# A helical minibinder against ribosome-associated protein Y

A tyrosine projected from a helix of ribosome-associated protein Y, from Bdellovibrionales, and the starting minibinder gathered aromatic, aliphatic and charged side chains around its ring. All structures and binding effects described here were inferred by computation, not observed in experiments.

Target sequence: MKLNYTFKHLDHSESLETYTEERMAEVGRFLLREGYGNVYFSKVKNEFCVEISVNTREKYFKATAYGPDVYGAVDACAEKMEKQFLKTNKQYKDHKKPELTKGARQETFSRWKKAA

Starting binder sequence: SEEEKARAIERFRRKYKPRLFALMRKLYTFEDAGDGEQARRWAGKVREYKAFIRREMRKLLRRLA

Predicted structure:
């Protein structure tokens, strides 16, 4: 999944981009379609705000989190995003029979083997 | 079955990946703070844990093959 980063009211951080890239790559394994993401980092007073959005052909996903630890806020966004992706997958499986489910499972297995 | 294999791989990821990211957060937090000594220590922990995950994954794939 390709991610675009925007930093507002805080300095650019290569470490933060690297962490977010890896964290979202793990979550992105649950996407049924190719998607792209936008990541916004901002600071309001003494708190960081992280907003992550993912666009696919089928659906738009968005998560926002705040905190004094920007890496913790990224984790919170990733967790929210994972729940949304999995919920969408379950809805799809509940309405469709094994043909589509088999294909999705095979793709996930193949991607995981490559990443290990 | 293929379904069971996919579930086993997913359980593996849910078991080990959260700790990996926790270690990585520690590493990057110390890097951002400029604490080279702690950053080197946590980089070592990340390396060791990644190696551990690779070994455990290899064992799982053999069982599923």
């Amino acid at each position: 999944m390709k991610l675009n980063y925007t930093f507002k009211h805080l300095d650019h951080s290569e470490s933060l981009e690297t962490y977010t890239e890896e964290r979202m790559a793990e979550v992105g394994r649950f996407l049924l379609r190719e998607g792209y993401g936008n990541v916004y980092f901002s600071k309001v007073k003494n708190e960081f705000c992280v907003e992550i959005s993912v666009n696919t052909r089928e659906k738009y996903f968005k998560a926002t989190a705040y905190g004094p630890d920007v890496y913790g806020a990224v984790d919170a966004c990733a967790e929210k995003m994972e729940k949304q992706f999995l919920k969408t997958n379950k809805q799809y499986k509940d309405h469709k029979k094994p043909e589509l489910t088999k294909g999705a499972r095979q793709e996930t297995f193949s991607r995981w083997k490559k990443a290990a | 079955s293929e379904e069971e294999k996919a579930r086993a791989i997913e359980r593996f990821r849910r078991k080990y990946k959260p700790r990996l990211f926790a270690l990585m957060r520690k590493l990057y937090t110390f890097e951002d703070a400029g604490d080279g000594e702690q950053a080197r220590r946590w980089a070592g922990k990340v390396r060791e844990y990644k190696a551990f995950i690779r070994r455990e994954m290899r064992k799982l794939l053999r069982r599923l093959a």

That tyrosine, the target's Tyr19, met Phe21, Met24, Arg25 and Tyr28 on the first helix of the 65-residue binder. Nearby lay the target's acidic Glu22, Glu26 and Asp75, while an earlier stretch of the binder helix reached the target's Trp112. Each mutant was compared with the parent sequence, meaning the best design up to that point. Below, residues belong to the binder unless identified as the target's.

## Along the first helix

The first mutant combined Glu10Ile and Arg13Tyr, which lowered predicted binding. Glu10 had only grazed the target's Phe30, but Arg13 had formed a salt bridge with the target's Glu26 and a hydrogen bond to its backbone. Tyrosine would remove a repulsion from the target's Arg29 yet give up the salt bridge, perhaps a poor exchange. The mutant could not be placed reliably, and neither mutation was tested alone.

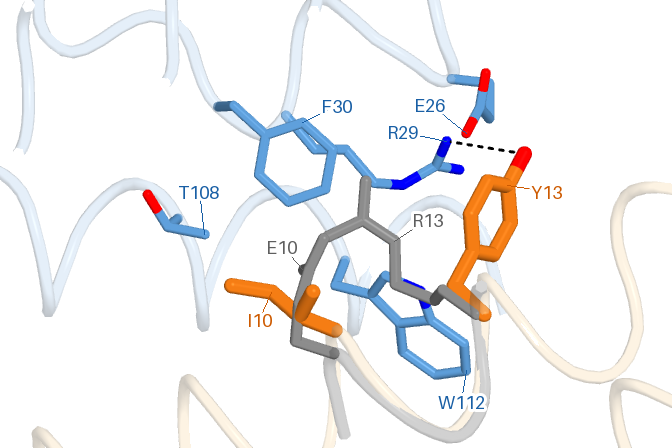
Arg13Tyr and Glu10Ile, with old side chains in gray, new ones in orange, and target residues including Glu26, Arg29, Phe30 and Trp112 in blue. Only one of the repeated predictions is pictured each time, with dashes for its possible hydrogen bonds; the text follows the consensus of the predictions, so the two can differ.

For the binder carrying Arg14Lys and Tyr28Trp, modelled association was disfavored relative to the parent sequence. Arg14 had made only marginal contact, whereas Tyr28 had nestled among the target's Ser15, Thr18, Tyr19 and Tyr71. The larger indole may have fitted that space poorly, although no dependable structure emerged to confirm it.

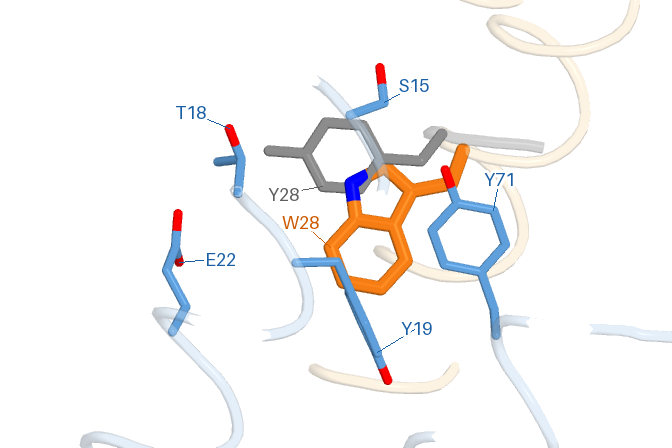
Tyr28Trp, laid onto the parent's pose, among the target's Ser15, Thr18, Tyr19 and Tyr71.

The pair Glu3Tyr and Phe21Met underperformed the parent sequence in predicted binding. Glu3 had sat at the fringe, near the target's Arg105, while the ring of Phe21 had rested against the target's Tyr19, Glu22, Arg23 and Glu26. A flexible methionine might cover that surface less well than a flat ring, but the mutant's placement was uncertain.

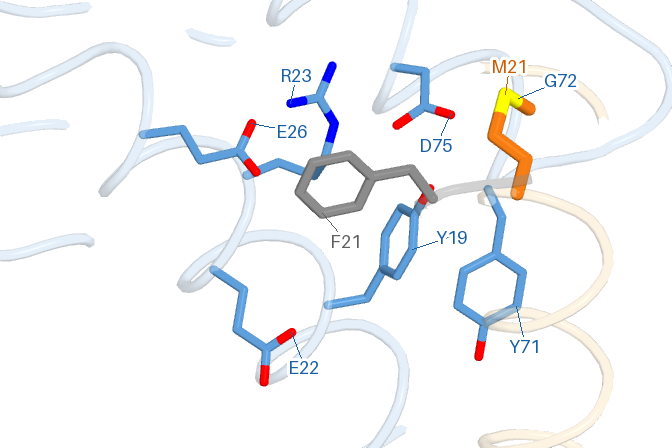
Phe21Met beside the target's Tyr19, Glu22, Arg23 and Glu26.

## The second helix and the target's aromatic patch

Ile53Met left the binder's computed hold on the target looser than that of the parent sequence. Ile53, on the second helix, had no persistent target contact, and the mutant had no well-defined position. The contacts did not explain the loss.

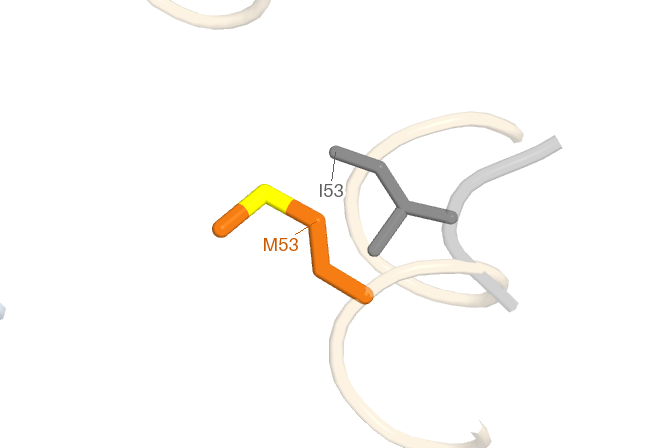
Ile53Met, with no target residue close enough to be drawn.

Here Ile9Val and Leu61Phe together kept predicted binding steady. Val9 retained the contact of Ile9 with the target's Trp112 and added the target's Phe109. On the second helix, Phe61 lay against the target's Phe109 and Lys113, where leucine had scarcely reached. Broader contact did not bring a better prediction, and neither mutation was kept.

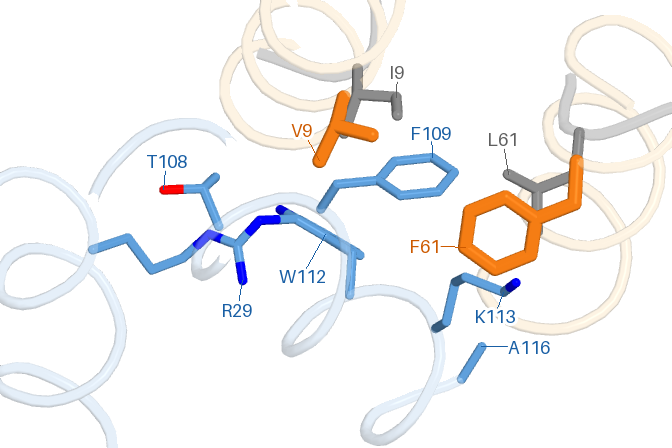
Ile9Val and Leu61Phe near the target's Phe109, Trp112 and Lys113.

## Around the target's Tyr19

With Lys17Leu and Tyr28Phe, computed association was on par with the parent sequence, which was retained. Leucine could not reproduce the salt bridge from Lys17 to the target's Glu26, and phenylalanine preserved the ring of Tyr28 without its hydroxyl. Because the bound arrangement was uncertain, the tie was weak evidence that either polar group was dispensable.

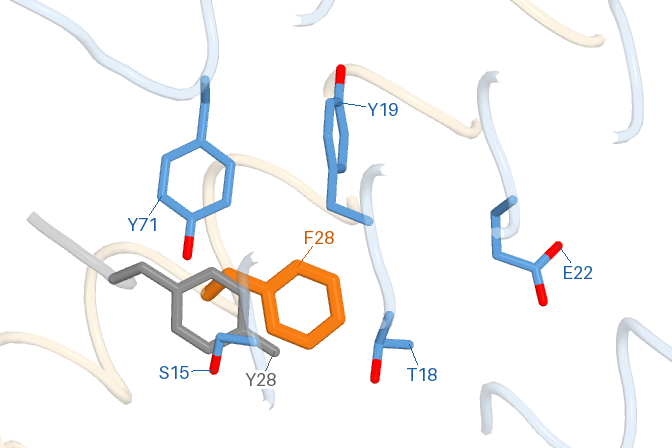
Tyr28Phe among the target's Ser15, Thr18, Tyr19, Glu22 and Tyr71.

The combination of Lys15Arg and Tyr28Phe matched the parent sequence in predicted binding. Lys15 had no lasting partner on the target, and arginine conserved its charge. Phenylalanine could in principle still lie against the target's Tyr19 and Tyr71, but this complex was also poorly defined. Neither mutation was carried forward.

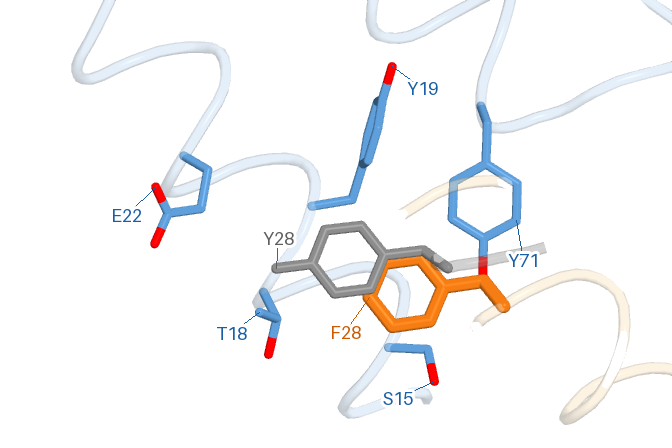
Tyr28Phe with the target's Tyr19, Glu22 and Tyr71 nearby.

Phe21His with Arg54Asp made the modelled hold on the target tighter, and this mutant became the parent sequence. Where phenylalanine had offered only packing, His21 hydrogen-bonded to the target's Arg23 and Glu26 while still leaning on that arginine. Asp32 gained a hydrogen bond to the target's Ser13, and Arg13 lost its salt bridge. An imidazole can both donate and accept hydrogen bonds, which plausibly suited these charged neighbors. Position 54 made no consistent contact before or after, although an effect of its charge reversal could not be excluded.

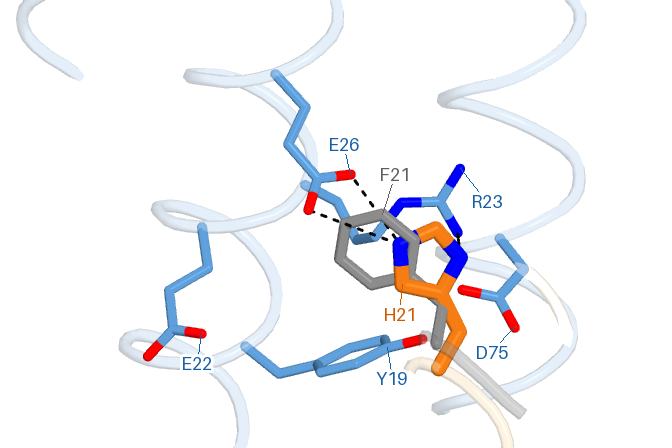
Phe21His facing the target's Tyr19, Glu22, Arg23 and Glu26.

In this background, Met24Leu and Asp32Trp sharply lowered predicted binding. Met24 had lain against the target's Tyr19 and Glu22, and Asp32 had hydrogen-bonded to the target's Ser13 and Tyr71. A bulky indole cannot accept hydrogen bonds from hydroxyls as a carboxylate does, which offered one explanation. However, no reliable complex was obtained, and the leucine may have contributed.

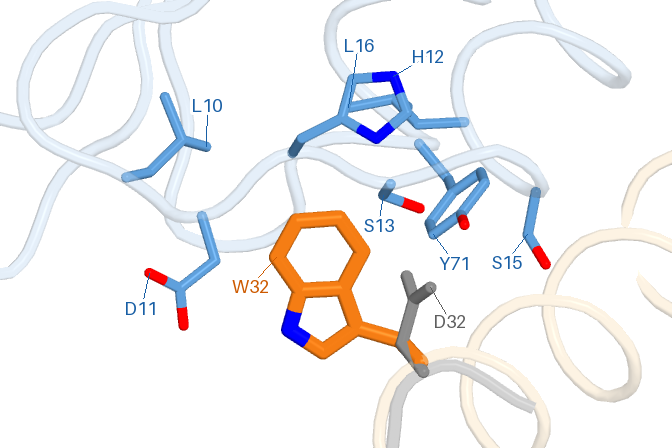
Asp32Trp, superimposed on the parent's pose, near the target's Ser13, Ser15 and Tyr71.

For the mutant bearing Phe12Leu and Arg25Met, predicted association was strongly disfavored relative to the parent sequence. Phe12 had merely brushed the target's Trp112. Arg25 had stretched along the target's Tyr19 and Tyr71 and formed a salt bridge with its Asp75. Methionine offers a long chain without the charge, so loss of that pairing was a likely cause, though the mutant's own contacts remained unresolved.

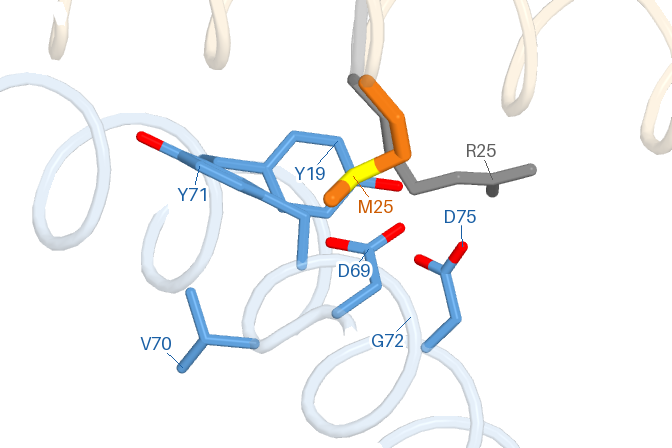
Arg25Met, laid onto the parent's pose, beside the target's Tyr19, Tyr71 and Asp75.

The single mutation Met24Lys far outperformed the parent sequence in computed binding and was carried forward. Methionine had packed against the target's Tyr19 and Glu22. Lysine kept the contact with the tyrosine and formed a salt bridge with the glutamate. The gain belonged to this mutation alone, probably because lysine served both neighbors, presenting methylene groups to the ring and a positive tip to the acid.

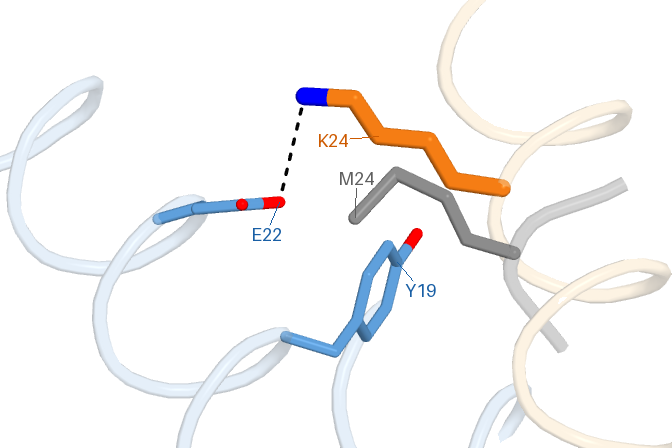
Met24Lys beside the target's Tyr19 and Glu22.

Glu3Ile and Tyr28His left the expected hold much looser than that of the new parent sequence. Glu3 had no regular target contact, but Tyr28 had by now added a hydrogen bond with the target's Glu22 to its packing. The shorter histidine may have been unable both to fill the site and to reach the acid. Its actual placement could not be established.

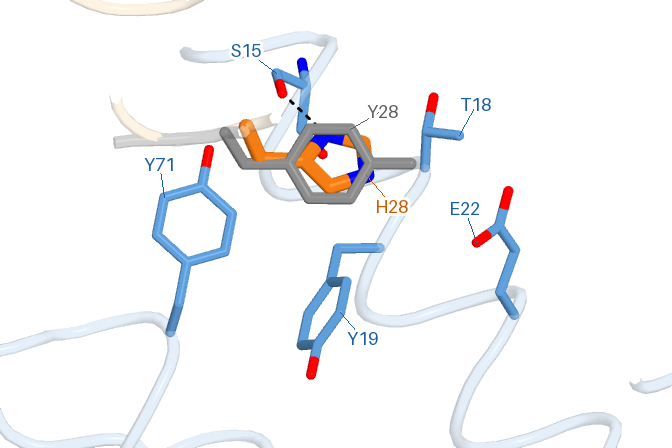
Tyr28His among the target's Ser15, Thr18, Tyr19, Glu22 and Tyr71.

Here His21Tyr and Tyr28Phe greatly reduced modelled binding. Tyr21 rested on the target's Tyr19, Arg23 and Glu26, Phe28 kept the packing partners of Tyr28, and Arg13 regained its salt bridge. Missing were the hydrogen bonds from His21 to the target's Glu26 and from Tyr28 to the target's Glu22. Aromatic packing apparently could not replace them, although this mutant did not reveal the share of each.

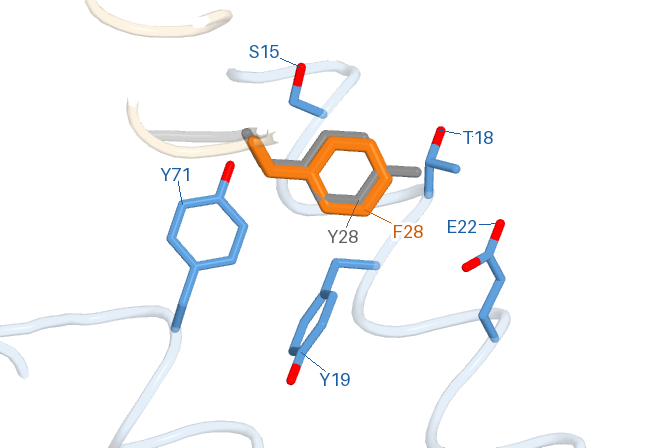
Tyr28Phe next to the target's Thr18, Tyr19, Glu22 and Tyr71.

## The flanks at the target's Trp112 and Tyr71

For the binder carrying Arg7Glu and Ile53Met, predicted association was favored over the parent sequence, and both mutations were kept. Met53 settled against the target's Trp112, which isoleucine had only skimmed, and Asp54 came into contact with the target's Lys113. Position 7 stayed out of steady contact. Since Ile53Met alone had been unfavorable in the starting design, any benefit from methionine's longer reach presumably depended on the intervening mutations or on Arg7Glu.

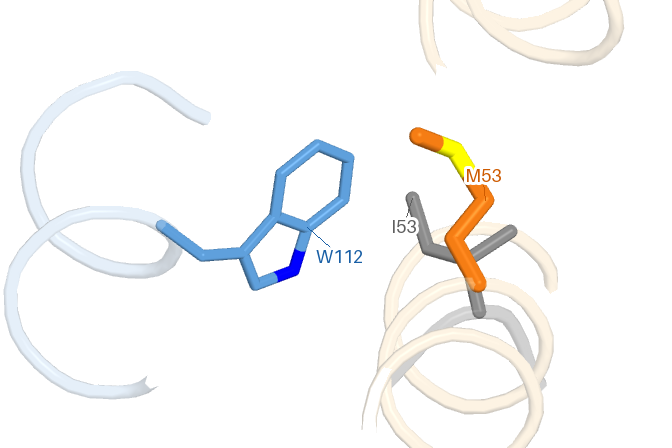
Ile53Met beside the target's Trp112.

The set Thr29Phe and Met57Tyr fell far short of the parent sequence in predicted binding. Thr29 had hardly met the target's Tyr71, whereas Met57 had lain against the target's Phe109 and Trp112. Neither new ring found a stable partner. The binder shifted, and Phe12, Met53 and Asp54 lost interactions with the target's Trp112. A rigid tyrosine may have disrupted a patch that accommodated pliable methionine, though Phe29 could also have driven the shift.

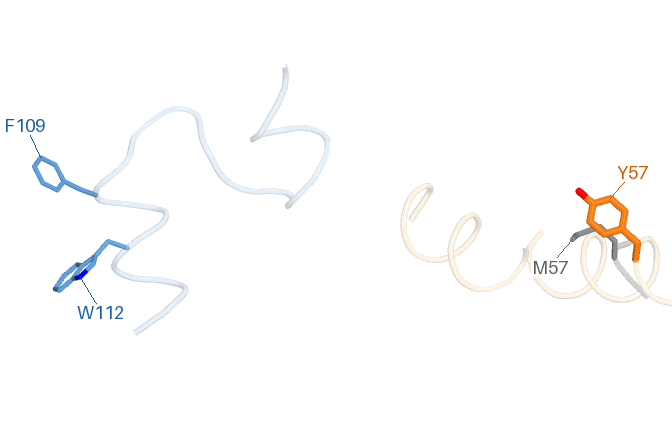
Met57Tyr near the target's Phe109 and Trp112.

Tyr28Phe on its own loosened the computed hold relative to the parent sequence. The ring still met the target's Ser15, Thr18, Tyr19 and Tyr71, but the hydrogen bond to the target's Glu22 vanished, as did one from Glu31 to the target's Ser15. This mutant isolated the value of the hydroxyl. The earlier ties involving Tyr28Phe had arisen in a parent without that bond to the glutamate, where there was perhaps less to lose.

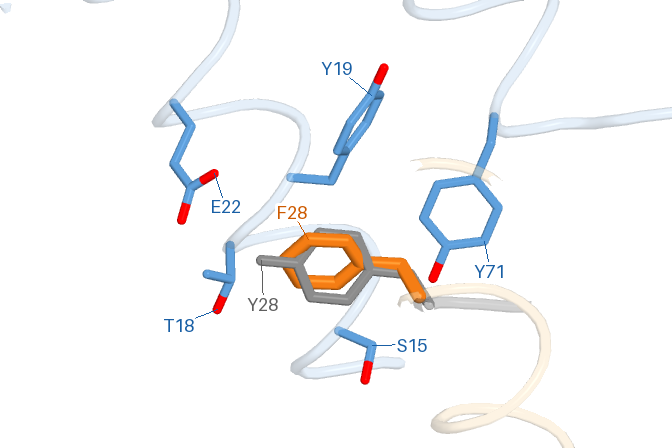
Tyr28Phe surrounded by the target's Ser15, Thr18, Tyr19, Glu22 and Tyr71.

Together, Asp32Asn and Ala65Tyr lowered predicted binding steeply. Asn32 kept the hydrogen bond to the target's Ser13 but lost both bonding and packing with the target's Tyr71, and His21 and Glu31 also gave up contacts. At the binder's C-terminus, Tyr65 retained alanine's contact with the target's Arg105, added a backbone hydrogen bond to it and reached the target's Leu100. These peripheral gains seemingly could not offset the loss of a carboxylate, a stronger hydrogen-bond acceptor than an amide, although the mutations were not separated.

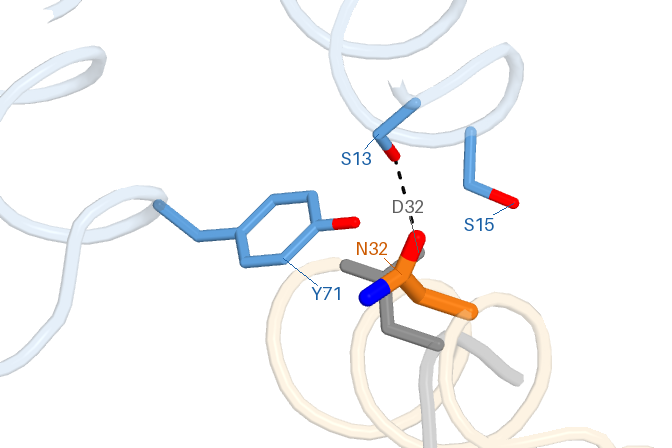
Asp32Asn beside the target's Ser13, Ser15 and Tyr71.

When Phe12Leu and Arg25Met were introduced into this later parent sequence, modelled association was again strongly disfavored. Phe12 had by then come to rest on the target's Trp112, and Arg25 still paired with the target's Asp75, so either mutation could have been costly. With no trustworthy structure for the mutant, the loss could not be apportioned.

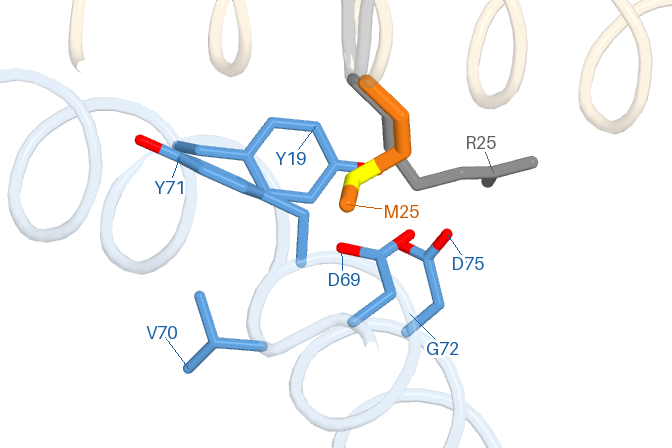
Arg25Met, overlaid on the parent's pose, with the target's Tyr19, Tyr71 and Asp75.

## The interface as a whole

The best design carried Arg7Glu, Phe21His, Met24Lys, Ile53Met and Arg54Asp. Its predicted binding was far better than that of the starting design, and its interface was modelled with confidence.

Final binder sequence: SEEEKAEAIERFRRKYKPRLHALKRKLYTFEDAGDGEQARRWAGKVREYKAFMDREMRKLLRRLA

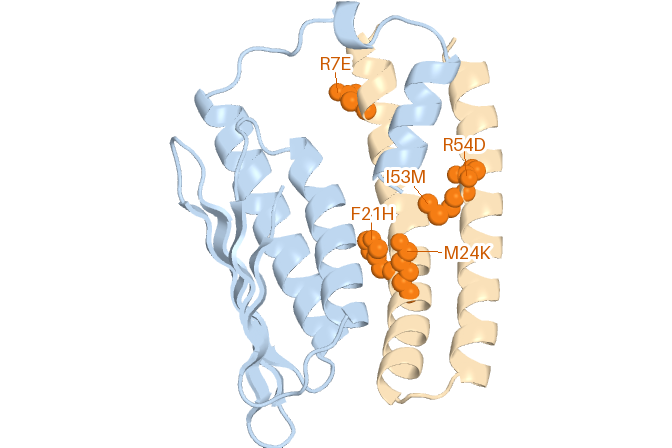
The final complex, with the target in pale blue, the binder in pale orange and side chains that differ from the start as orange spheres.

The predictions favored a first helix whose side chains packed against the target while also pairing with its polar groups. The clearest cases were lysine at position 24, spanning the target's Tyr19 and Glu22, and tyrosine at 28, with its hydroxyl bonded to that same glutamate. Paired mutations gave less direct support for histidine at 21 beside the target's Arg23 and Glu26, arginine at 25 opposite the target's Asp75, and aspartate at 32 by the target's Ser13 and Tyr71.

Around the target's Phe109 and Trp112, the favored design used hydrophobic side chains, namely Phe12, Leu61 and flexible methionines at 53 and 57, bordered by a salt bridge from Asp54 to the target's Lys113. The predictions disfavored mutants that removed the charge at 25 or 32, sacrificed hydrogen bonds at 21 or 28, or put larger aromatic groups at 28, 32 or 57. Added contact at the edges did not compensate for the loss of well-matched polar partners.